The starting design is an 86-residue helical minibinder that lays its second and third helices against the glycine cleavage H-protein of Aerococcus christensenii.

Target: MAEQDELWIKESKDGKIRIGLSPQGQEELGDISFANFLVDDRLTEEEPFVSFEAAKAVTDILAPISGQITRRNDGGIGNPEDFNSSSEDKNWLLEVIPDEKK

Starting design: SEEERRRIEELVEQILETFVEIFKVIRKLGPKARERFMIIAEALIEKLQEIKEEGLDEEALKKLLRILERVLKVVEEEEEKRRRAQ

From helix 2, K32 and R36 reach an acidic target loop at D40 and D41, while I39, I40, A43 and L44 cover the target's helical stretch from D74 to G78. From helix 3, I67 rests on target P80, and R70 and V74 meet the target strands carrying F34, N36 and E53. All structures and changes in binding described here are computed, and none is measured.

## Variant 1: R70→K

Binder R70 leans on target F34 and forms a salt bridge with target E53. Swapping it for lysine is expected to help. K70 keeps both contacts and also packs against E53, while binder V71 now touches F34, so the smaller side chain may allow a closer fit. This becomes the working design.

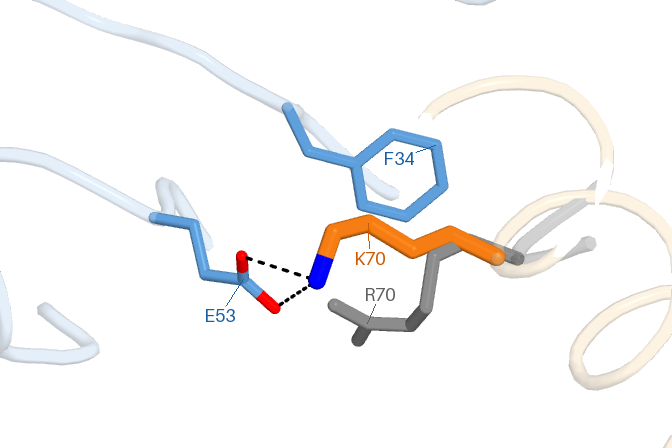
R70→K beside target F34 and E53, with the old side chain gray, the new one orange and target residues blue. Each close-up shows one of several predicted models, with close polar atoms joined by dashes; some don't hold up in repeat predictions, and the text doesn't count them.

## Variant 2: R36→K

Binder R36 pairs with target D40 and D41, hydrogen-bonds to the D40 backbone and lies against target R72 and D74. Lysine here is computed to be strongly unfavorable, and the complex can no longer be modelled reliably. Since the charge is unchanged, arginine's broad guanidinium group, with its several hydrogen-bond donors, probably matters.

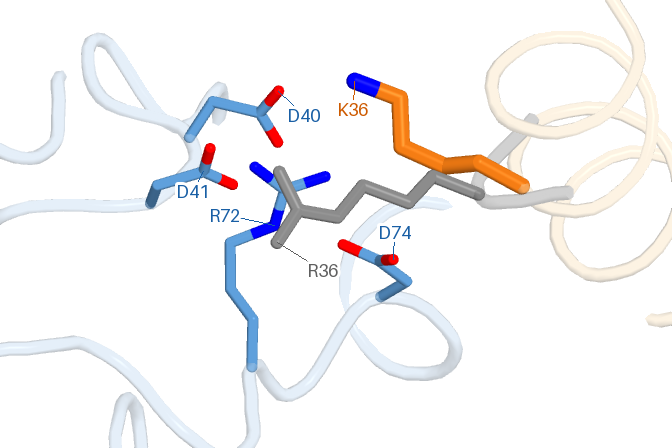
R36→K among target D40, D41, R72 and D74.

## Variant 3: V74→Q

On helix 3, V74 touches target F34 and N36. The swap to glutamine is expected to hurt. Q74 gains a hydrogen bond to N36 but loses F34, as does binder V71, suggesting that the polar contact does not repay the lost packing.

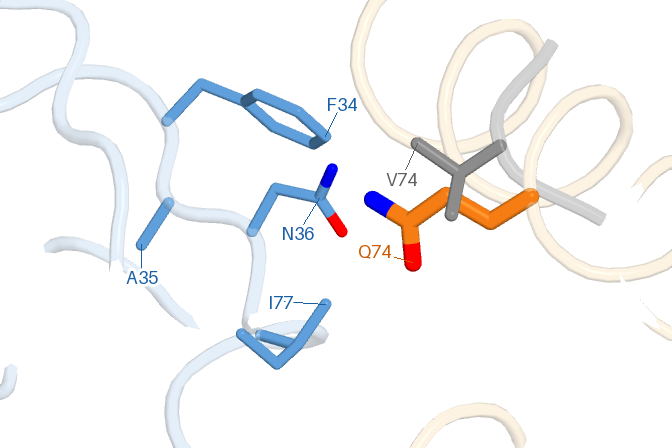
V74→Q near target F34, N36 and I77.

## Variant 4: R36→K, E53→Q, K81→R

Lysine again replaces the arginine at the target's acidic loop, with two further swaps at binder E53 and K81, neither in steady contact with the target. Together they are expected to hurt badly. No dependable placement emerges, and R36→K, given its effect alone, is the likely cause.

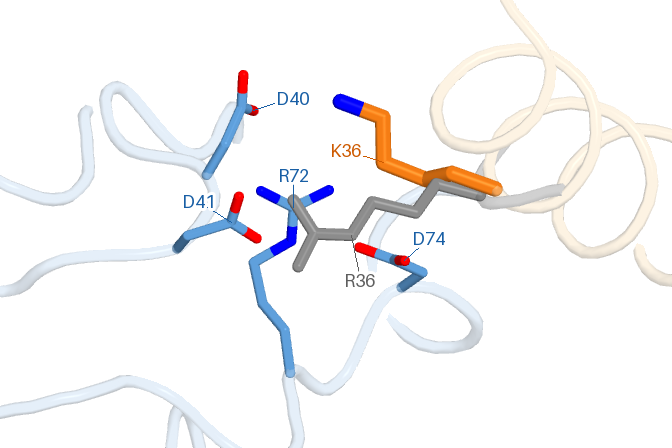
R36→K with target D40, D41, R72 and D74.

## Variant 5: K32→R

K32, on helix 2, lies against target D41 in a salt bridge. Arginine is computed to be about neutral, so the working design keeps lysine. R32 bridges to both D40 and D41 but no longer packs against D41, which may be an even trade.

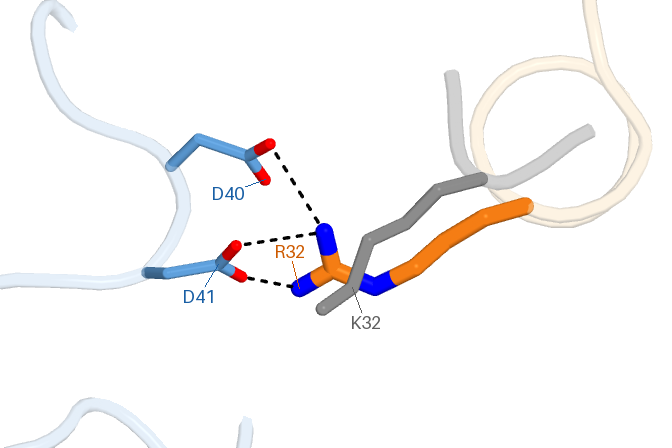
K32→R beside target D40 and D41.

## Variant 6: V74→M

The valine over target F34 and N36 now becomes methionine. This swap is computed to be favorable and joins the working design. M74 keeps both contacts and reaches target I77, so a longer nonpolar chain seems to suit this surface. Binder V71 loses touch with F34, but binder E78 is no longer close to target D40, perhaps easing a repulsion.

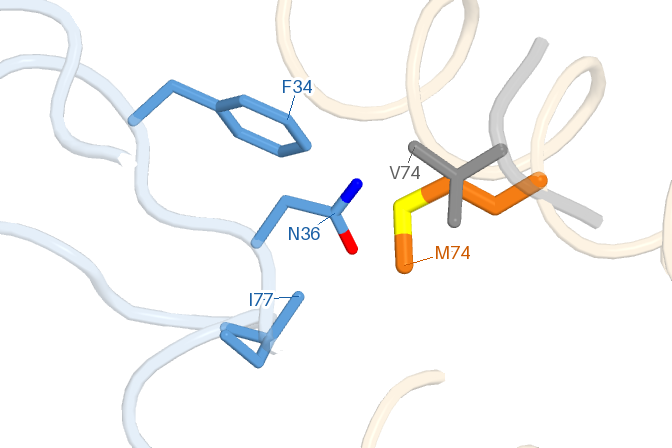
V74→M with target F34, N36 and I77.

## Variant 7: I39→E

I39, on helix 2, rests against target D74. Glutamate is expected to hurt a great deal. It sets one negative charge beside another, and binder R36 also loses its contact with D74. Repulsion is the likely explanation.

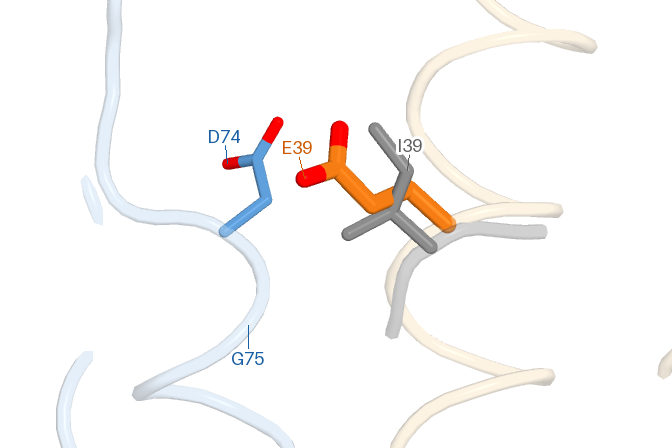
I39→E next to target D74 and G75.

## Variant 8: R36→E

This swap reverses the charge of the arginine paired with target D40 and D41. The result is computed to be unfavorable. E36 sits near the like charges of target D40 and D74, although new salt bridges, from E36 to target R72 and from binder K32 to D40, may cushion the loss.

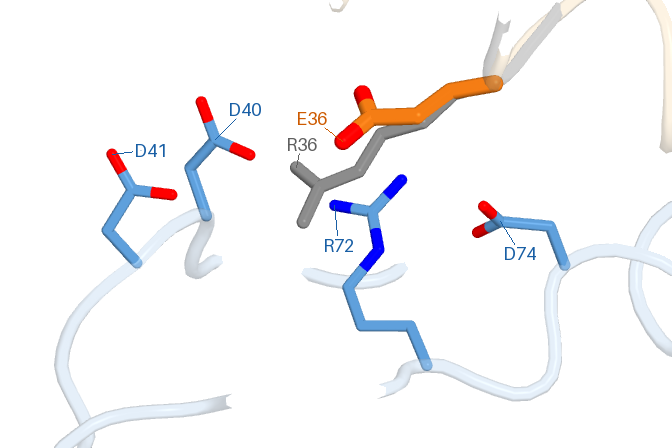
R36→E among target D40, D41, R72 and D74.

## Variant 9: L44→Q, I67→L, K70→R

Binder L44 touches target G78, I67 touches target F34 and P80, and K70 touches target F34 and E53. The three swaps together are expected to help, and all are carried forward. Q44 stays on G78, L67 keeps only P80, and R70 retains F34 and the E53 salt bridge. These contacts do not explain the gain, and no single swap can take the credit.

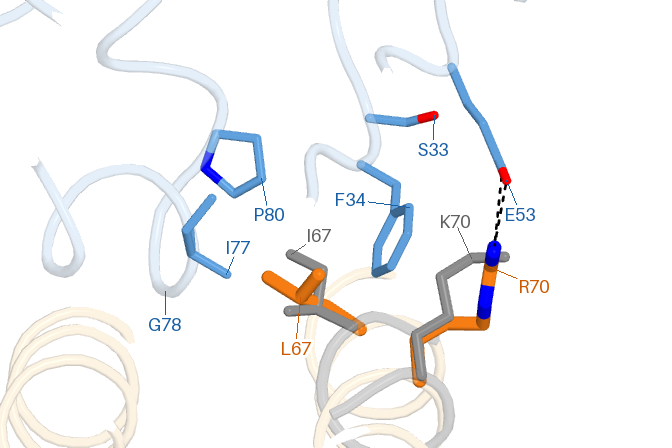
I67→L and K70→R near target F34, E53 and P80.

## Variant 10: L67→M

In the new working design, L67 sits on target P80. Methionine is computed to be highly unfavorable. It extends to target G78, where binder Q44 trades packing for a backbone hydrogen bond. Binder A43 comes off target G75, and binder E78 again nears target D40, so the longer chain may disturb how both helices sit.

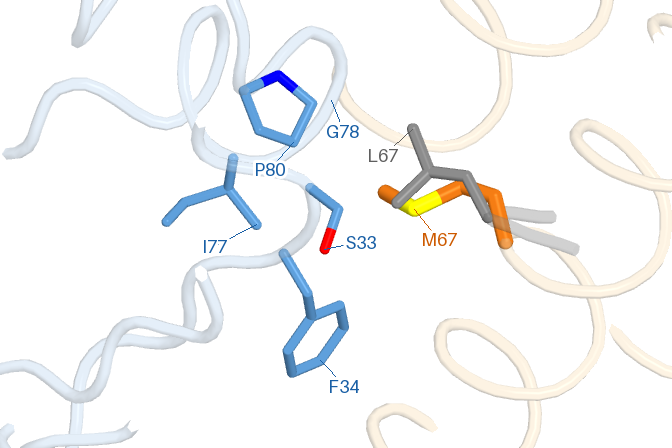
L67→M near target F34, G78 and P80.

## Variant 11: R36→E

Glutamate is tried in the updated working design, where R36 pairs with target D40 and lies against target R72 and D74. Once more it is expected to hurt. The salt bridge to R72 returns, but apparently cannot offset the nearby negative charges of D40 and D74.

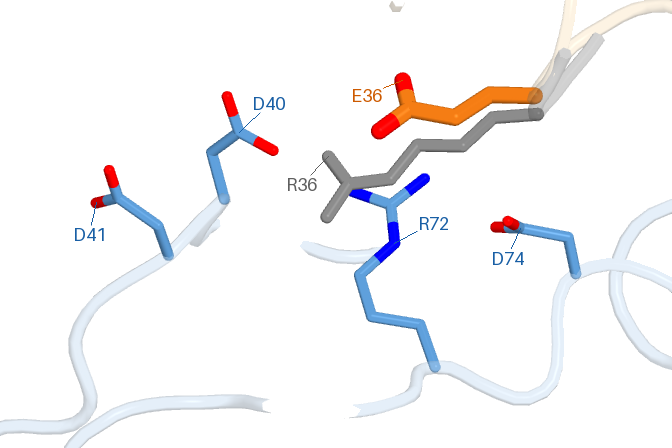
R36→E beside target D40, D41, R72 and D74.

## Variant 12: R36→D

Aspartate now replaces the same arginine between target D40, R72 and D74. It is computed to be very unfavorable, leaving the binder's position uncertain. It may suffer glutamate's repulsion while being too short to reach R72.

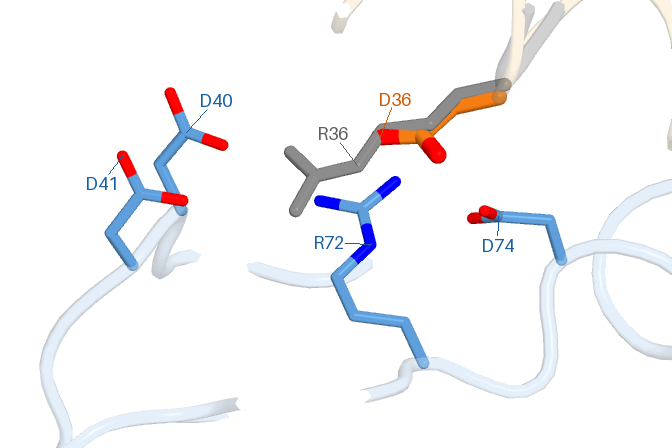
R36→D, laid onto the working design's pose, with target D40, D41, R72 and D74.

## Variant 13: I39→K, I51→M, L67→I

Binder I39 contacts target D74 and L67 contacts target P80, while binder I51 has no steady partner on the target. This combination is expected to hurt severely. Without a trustworthy model of the complex the cause stays open, though losing the isoleucine's packing at position 39 would fit variant 7.

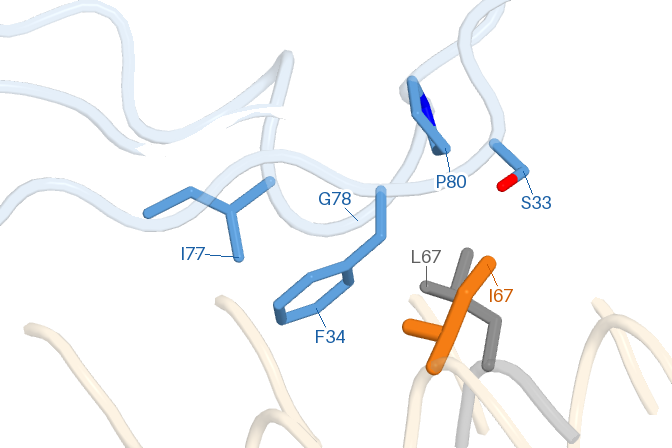
L67→I near target F34, G78 and P80.

## Variant 14: K63→Q, L67→I, E79→D

On helix 3, K63 forms a salt bridge with target E81, L67 meets target P80, and E79 makes no lasting target contact. The set is computed to be strongly unfavorable, and no clear binding geometry results. The lost charge at 63 may contribute. So may L67→I, shared with variant 13, although earlier working designs tolerate isoleucine there.

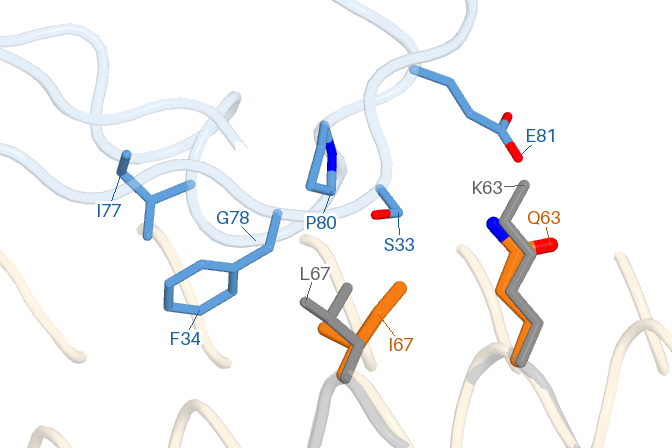
L67→I and K63→Q, overlaid on the working design's pose, near target F34, P80 and E81.

## Variant 15: R70→H

Binder R70 spans target F34 and E53. Histidine in its place is expected to hurt. H70 still touches F34, but the salt bridge goes and binder M74 slips off F34. Histidine is probably too short and too weakly charged to do what lysine and arginine do.

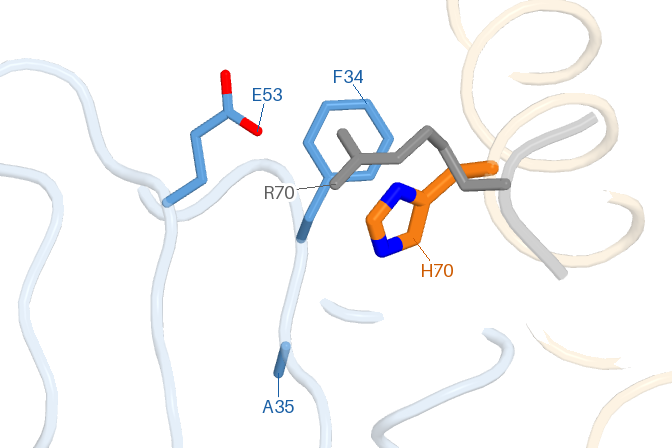
R70→H with target F34, A35 and E53.

## Variant 16: A43→I, R70→I, M74→F

Binder A43 lies against target G75 and G78, R70 against target F34 and E53, and M74 against target F34 and N36. Swapping all three is expected to hurt greatly, and the binder cannot be placed with confidence. Crowding at the glycines, the missing salt bridge and a rigid ring at 74 are all plausible causes.

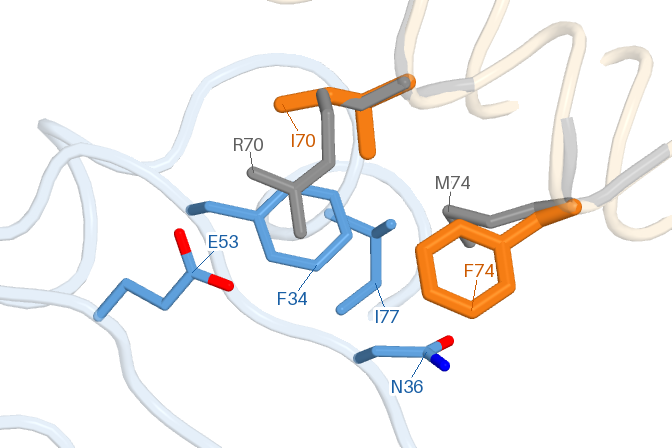
M74→F and R70→I, superposed on the working design's pose, with target F34, N36, E53 and I77.

## What the target wants

The best design overall is variant 9, which differs from the start by L44→Q, I67→L and V74→M. Its interface is confidently modelled, and its predicted binding is far better than the starting design's.

Final design: SEEERRRIEELVEQILETFVEIFKVIRKLGPKARERFMIIAEAQIEKLQEIKEEGLDEEALKKLLRLLERVLKMVEEEEEKRRRAQ

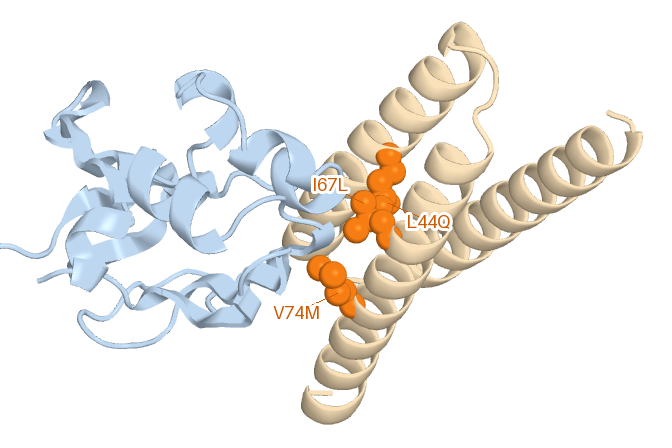
The final complex, with the target pale blue, the binder pale orange and side chains that differ from the start as orange spheres.

On helix 2, the predictions favor arginine specifically at 36, facing the target's acidic loop, while either lysine or arginine serves at 32. They favor keeping I39 against target D74. I40, A43 and Q44 cover the target's glycine-rich stretch, though none is tested alone.

On helix 3, they favor leucine over methionine at 67, on target P80, a long positive side chain at 70 for target F34 and E53, and flexible, nonpolar methionine at 74 over target F34 and N36. Binder K47 and K63 add salt bridges to target E81, whose separate value is untested.

The predictions argue against acids at binder 36 or 39, lysine at 36, histidine at 70 and glutamine at 74. On this largely acidic surface, they favor positive charges of suitable shape and reach, set around closely fitted nonpolar packing.